# Mutating a minibinder against a bacterial heme NO-binding domain-containing protein

The target was a bacterial heme NO-binding domain-containing protein.

Target sequence: MKAIIVRAIADLVKEKFGRDKWEEILEKSGYPKGYYFLTSQDIDDGKVMGIIGSTCEVLNAPLDKVIDLFGIYWVSIFAPKFYTDLFKKFTSARDMLTKMNSIHTMIVQNTVNARPPAIEYNWQDKNTLIMTYKSERGLIDLFVALIKGVGVYFKENIEVSKVDERNVKVVFPQPQQQPGF

Starting binder sequence: LTEDELDRFPNMTLEEAARLADQYVDEGGTADEFKRQVRRHARRLRGRPRRQAFRKLRFINRSFMEGFLEVF

Backbone model:
Amino acid sequence: MKAIIVRAIADLVKEKFGRDKWEEILEKSGYPKGYYFLTSQDIDDGKVMGIIGSTCEVLNAPLDKVIDLFGIYWVSIFAPKFYTDLFKKFTSARDMLTKMNSIHTMIVQNTVNARPPAIEYNWQDKNTLIMTYKSERGLIDLFVALIKGVGVYFKENIEVSKVDERNVKVVFPQPQQQPGF
Amino acid sequence: LTEDELDRFPNMTLEEAARLADQYVDEGGTADEFKRQVRRHARRLRGRPRRQAFRKLRFINRSFMEGFLEVF
């Protein structure tokens, strides 16, 4: 696993809870004070899971809350720092979410070990989308959080709900016809 | 990025180059800005330094793209 995931956790914790909380997580996970993860570094999956467990303990938060925070933070704050030009290509949450397979295809062409999830789309109406997440390693709760993060990034009030362990419902707002007073 | 950092980039190890990129983003930059600055400077180089600079850019870019896919 690439340590960019751990860097995103570190950035989230420092931003939302303070640098001291991140140092506690490092120490609890068996790392020296001030340890620096390189985004390009390979890290054992078990060590990543250990850091996630330490995060839950230090923040006194259940795993589902940590997943939700991480997914939202990843898309809305962290990933735009590393993929700025990619994010700028999209004009709305609808635009980005409906083009996810195109993003995955583009990235696979530039990597050797890429195995992107397949996403299927089923429009229930003009503003209601069912996204089917087909990934062997995918966690539907993370996928829900990532989609919420797309909404936060574009400052749009999209509704995101888990339908089941493979399906997420997304409701896009209709264009505002009246000023919001 | 300073001119000294740009001048040293071709001779950095892959780890040193990756650290420079990561620290640039930590300090408020973006990865795309980092890559553009390094690429612009590298195009003015010749021979081995030029090849080494582009080799390190390719490594950094690939590592970022692999990380993106691991989340999704």

Every structure and every effect on binding described here came from computational prediction, and none was measured.

## Round 1: Q23->L + V71->L

Q23->L + V71->L likely left complex formation unaffected. Binder Q23 had only grazed target Y36, whereas leucine packed against it. Near the binder's C terminus, L71 kept valine's contacts with target I5 and W74 but exchanged L146 for F70. One set of hydrophobic contacts may have been about as useful as the other. The starting design remained the parent.

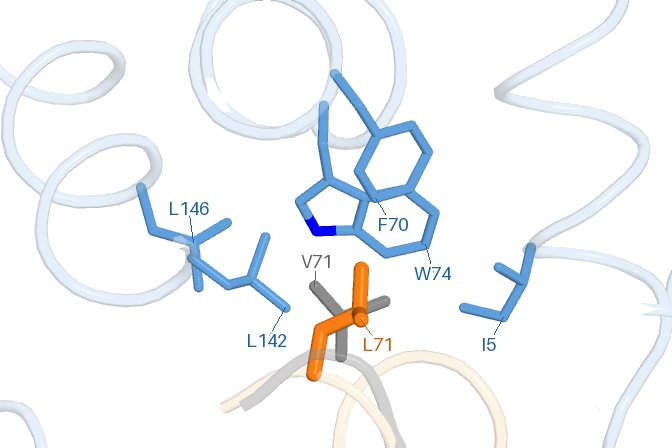
V71->L, with the old side chain in gray, the new one in orange, and target I5, F70, W74 and L146 in blue. Each close-up shows one of several predicted models, with close polar atoms joined by dashes; the text follows the consensus of the predictions, so the two can differ.

## Round 2: G67->R

G67->R made predicted binding weaker. The glycine, in the binder's fourth helix, had lain just within reach of target K2, I4, W74 and Y83. Arginine packed against target I4, T39 and S40 and hydrogen-bonded to T39, but binder F59 and S63 lost their packing against S40, as did binder E66 against K2. The long side chain may have nudged its helix out of place, and it was dropped.

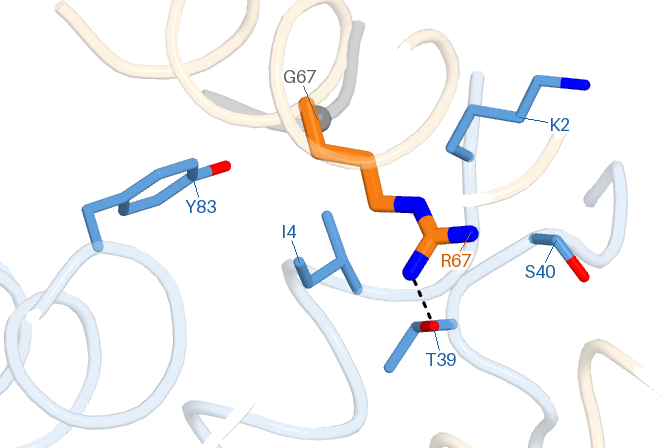
G67->R beside target K2, I4, T39, S40 and Y83.

## Round 3: E70->W

On a quick pass, E70->W seemed binding-neutral in the model. Binder E70, in the fourth helix, had rested against target M1 and K2 and hydrogen-bonded to the K2 backbone. Tryptophan gave up that bond and lay against M1 and I5. Elsewhere, binder D22 gained a salt bridge with target R7. Gains and losses may have cancelled, and the parent stood.

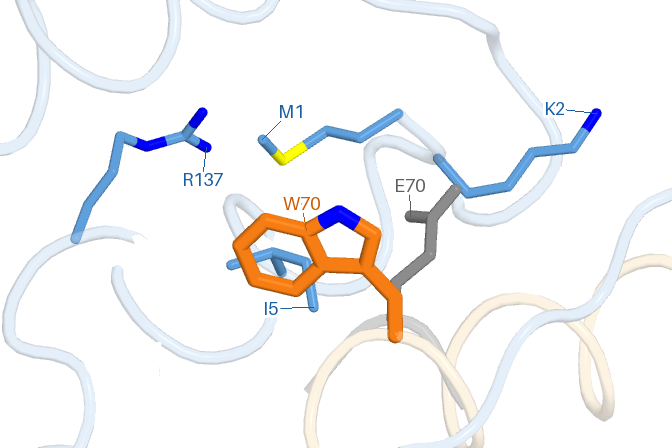
E70->W with target M1, K2, I5 and R137.

## Round 4: R62->Q + E70->K

Here R62->Q + E70->K kept predicted binding steady. Binder position 62 only skimmed the region around target T111 with either side chain. K70 still touched target M1 but lost K2, and binder E66 lost its salt bridge to K2. A new bridge from binder D22 to target R7 perhaps compensated. Neither mutation was kept.

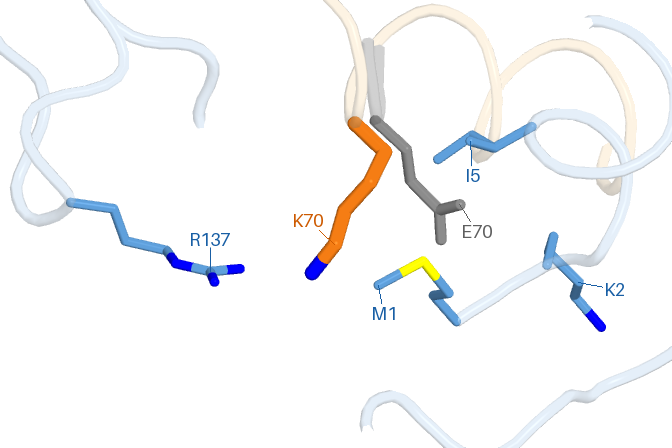
E70->K near target M1, K2, I5 and R137.

## Round 5: D22->R + F68->M

D22->R + F68->M likely disfavored complex formation severely. In the binder's second helix, D22 had hydrogen-bonded to the side chain and backbone of target T39. In the fourth, F68 had nestled among target Y83, L86, I103 and I107. The mutant could not be placed reliably and was discarded. Arginine near target R7 could be repulsive, though the two mutations' effects could not be separated.

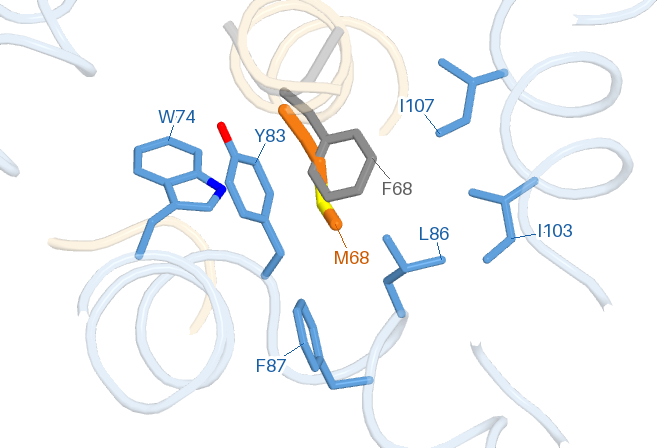
F68->M with target W74, Y83, L86, I103 and I107.

## Round 6: F68->H + L69->R

F68->H + L69->R made no real difference to predicted binding. Of the phenylalanine's target partners, histidine retained only I107. Binder L69 had lain against target H104, I107 and A114, while arginine found no lasting partner. New contacts elsewhere, including binder F64 with target T39, did not clearly explain why these losses were tolerated. The parent was unchanged.

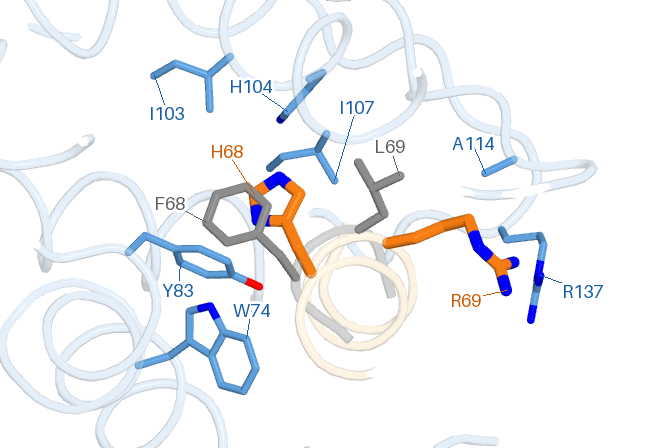
F68->H + L69->R among target Y83, I103, H104, I107, A114 and R137.

## Round 7: E70->N

A quick look at E70->N suggested that it helped predicted binding. Asparagine preserved the contact with target M1 and the hydrogen bond to the K2 backbone, while no longer packing against K2. A short, neutral amide may suit this backbone site, where neither tryptophan nor lysine had kept the bond, but no new contact accounted for the gain. This design became the parent.

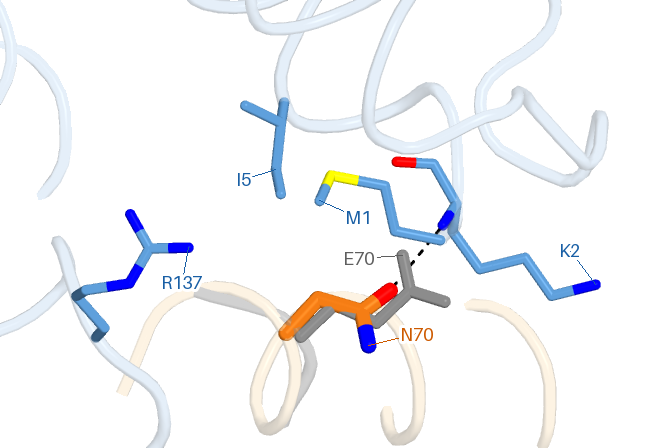
E70->N beside target M1, K2, I5 and R137.

## Round 8: F72->L

Here F72->L held modelled binding level. The binder's last residue had reached target V75, M100 and L146. Leucine settled against target H104 and P117 instead and kept the backbone hydrogen bond to Y133. The chain's end apparently had more than one acceptable resting place. The parent retained F72.

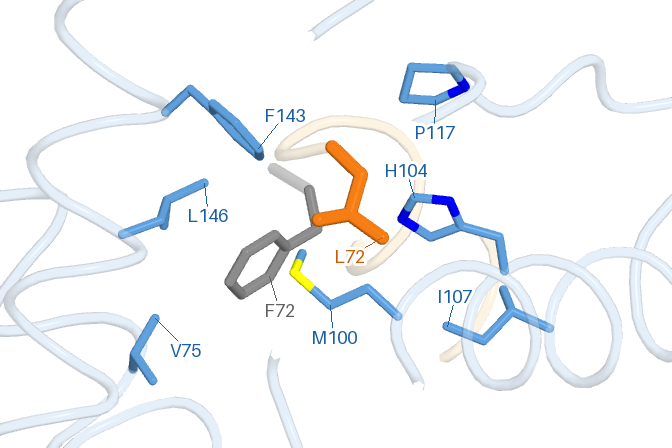
F72->L with target V75, M100, H104, P117 and L146.

## Round 9: F68->N

F68->N likely disfavored complex formation. Asparagine kept the backbone hydrogen bond to target Y83 and the packing against Y83 and I107, but lost L86, M100 and I103. A small polar group probably filled this hydrophobic site poorly. The larger, aromatic histidine had been tolerated, although only alongside L69->R. The mutation was rejected.

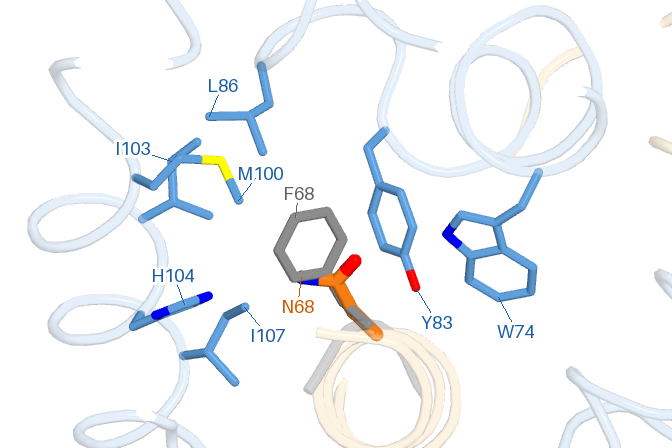
F68->N among target Y83, L86, M100, I103 and I107.

## Round 10: E66->S + V71->L

E66->S + V71->L made computed binding weaker. Serine removed the salt bridge from binder E66 to target K2. L71 again traded target L146 for F70, and the backbone hydrogen bond of binder F72 moved from target Y133 to H104. Since V71->L had been tolerated in round 1, serine was the likelier cause, although round 4 had lost the same bridge without a net penalty. Both mutations were dropped.

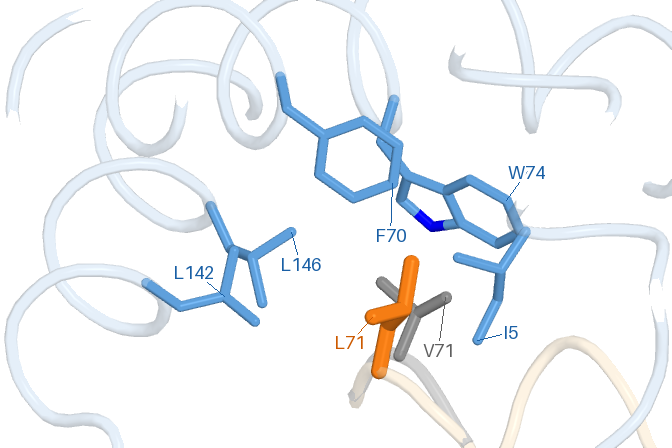
V71->L against target I5, F70, W74, L142 and L146.

## Round 11: D26->S + L69->Q

At a glance, D26->S + L69->Q seemed neutral for predicted binding. Binder D26 had formed a salt bridge with target R7 and a hydrogen bond with Y36, and serine held neither. Binder D22 picked up a bond to Y36, possibly covering part of the loss. Binder Q69 stayed against target I107 and exchanged H104 for A114. The parent stayed as it was.

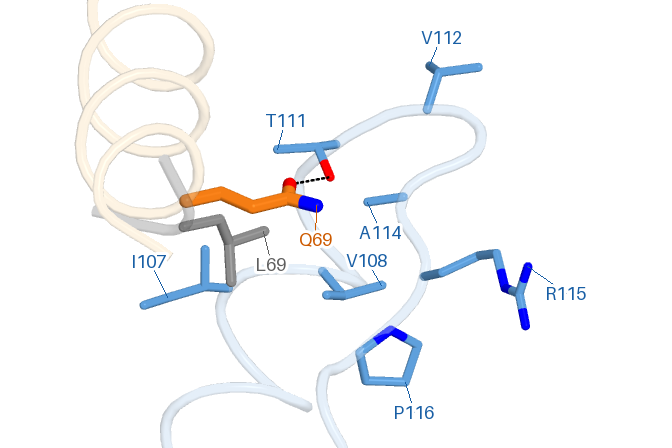
L69->Q near target I107, V108, T111 and A114.

## Round 12: S63->A + F72->M

Here S63->A + F72->M raised predicted binding. Binder A63 touched target S40 as serine had, and alanine's preference for helices may have steadied the fourth helix. The flexible M72 kept target M100 and L146, exchanged V75 for W74, and moved its backbone hydrogen bond from Y133 to H104. Either mutation could have been responsible, and both joined E70->N in the new parent.

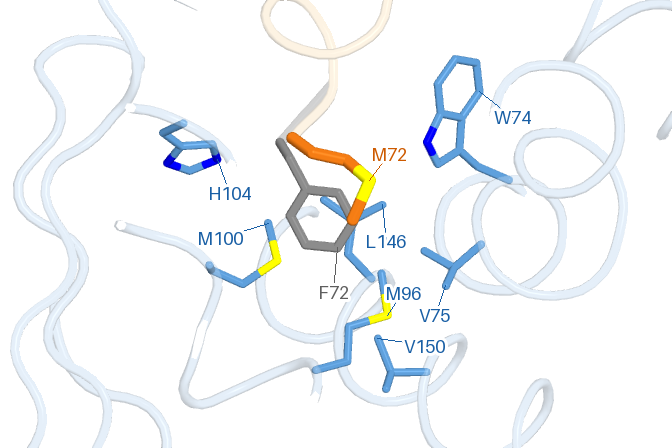
F72->M with target W74, V75, M100, H104 and L146.

## Round 13: D32->L + G67->L

D32->L + G67->L likely worked strongly against complex formation. In the binder's third helix, D32 had hydrogen-bonded to the backbone of target T84 and D85, which a leucine side chain cannot do. Leucine also added bulk at binder position 67, where arginine had fared poorly. With no trustworthy model of the complex, both explanations remained guesses. The pair was discarded.

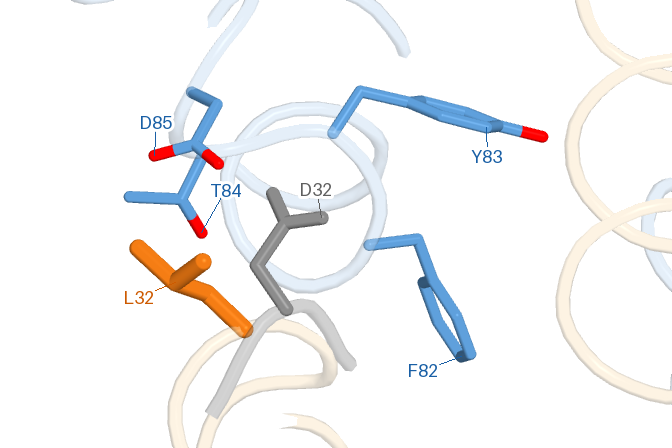
D32->L beside target F82, Y83, T84 and D85.

## Round 14: D22->Q + F68->H

D22->Q + F68->H made predicted binding far weaker, and no dependable bound arrangement emerged. In the parent, binder D22 had paired with target R7 and hydrogen-bonded to T39, while binder F68 filled the site around target Y83 and I107. Because F68->H had been tolerated in round 6, albeit in another background, suspicion fell on the longer, uncharged glutamine. Neither mutation was carried forward.

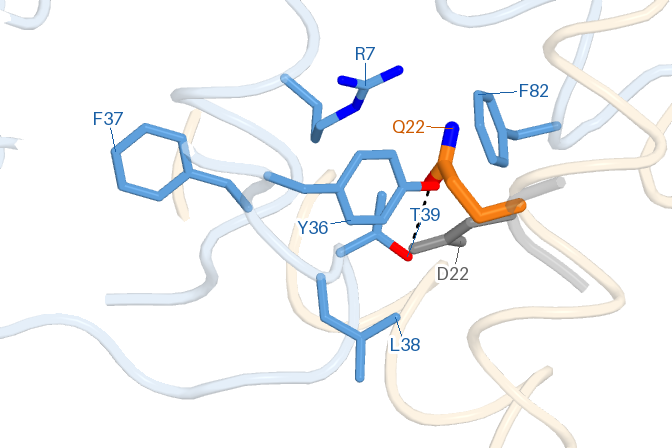
D22->Q with target R7, Y36, L38 and T39.

## Round 15: F59->M + F64->R

On a quick pass, F59->M + F64->R seemed to help modelled binding. Binder F59 had only brushed target S40, and methionine made no stable contact. R64 kept phenylalanine's packing against target F82 and lost its backbone hydrogen bond to Y83, but reached I4 and hydrogen-bonded to T39. Arginine's nonpolar stem and polar tip may suit this mixed surface.

Nearby, binder F68 gained target I4 and W74 while losing its own backbone bond to Y83. The contacts pointed toward R64, but neither mutation was tested alone. Both entered the parent.

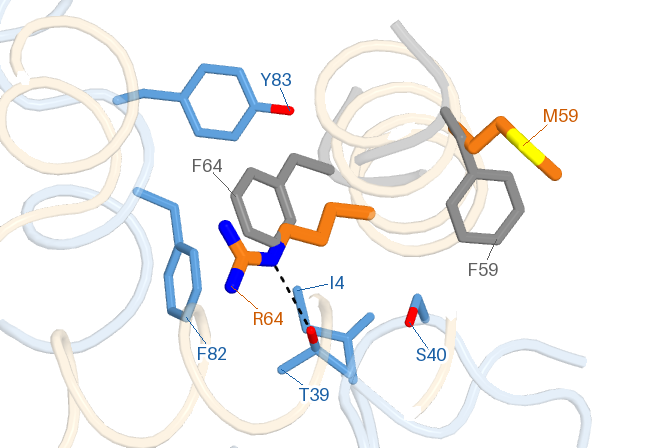
F59->M + F64->R with target I4, T39, S40, F82 and Y83.

## Round 16: A18->G + A21->Y

Here A18->G + A21->Y sharply lowered predicted binding. Binder position 18 stayed at the fringe of target L38 and S40. A21 had lacked a steady partner, whereas tyrosine pressed against target F82. Binder R64 shifted from target I4 and T39 toward Y83. Tyrosine may have crowded the arginine, and glycine may have loosened the second helix. The pair was rejected.

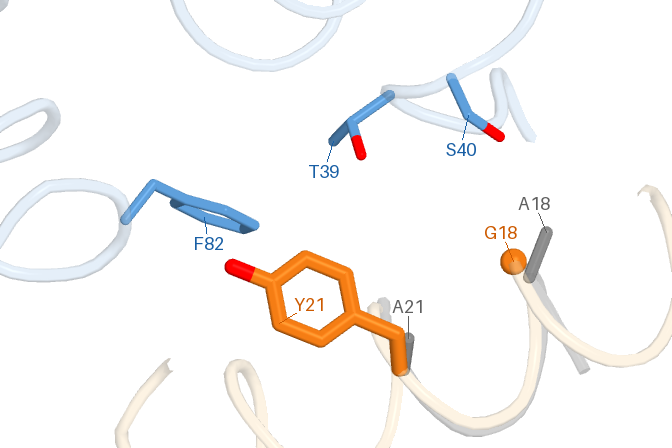
A18->G + A21->Y near target T39, S40 and F82.

## Round 17: M59->Y

M59->Y likely left complex formation about as favorable as before. Tyrosine made only glancing contact with target S40, much as the original phenylalanine had, suggesting that this binder position was too peripheral to matter much. The parent kept methionine.

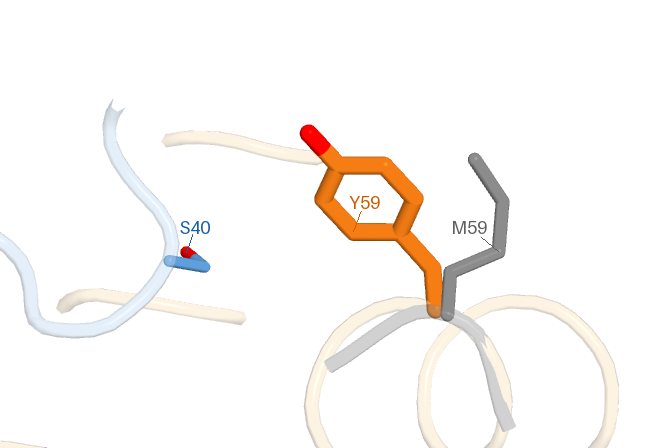
M59->Y beside target S40.

## The final design and what this target wants

The best design came from round 15 and carried F59->M + S63->A + F64->R + E70->N + F72->M. It was predicted to bind far better than the start, with a confidently modelled interface.

Final binder sequence: LTEDELDRFPNMTLEEAARLADQYVDEGGTADEFKRQVRRHARRLRGRPRRQAFRKLRMINRARMEGFLNVM

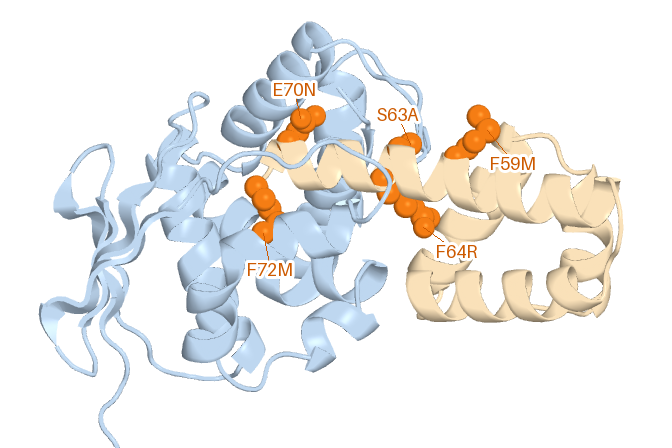
The whole final complex, with the target in pale blue, the binder in pale orange and the side chains that differ from the start as orange spheres.

The predictions favored a short, acidic side chain at binder position 22, facing target R7 and T39. In the third helix, they favored keeping binder D32 against the backbone of target T84 and D85, with binder R36 bridging to D85.

Along the fourth helix, the preferred design had alanine at 63, arginine at 64, glycine at 67, and glutamate at 66 beside target K2. Binder F68 supplied a large ring among target W74, F78, F82 and Y83, with binder M65, L69 and V71 extending the hydrophobic face. Asparagine was favored at 70, and methionine at 72 in combination with A63, though neither was among the final model's main contacts.

The predictions argued against bulk at binder position 67 and a small polar residue at 68. On evidence from paired mutations only, they also discouraged replacing binder D22, D32 or E66, and combining glycine at 18 with tyrosine at 21.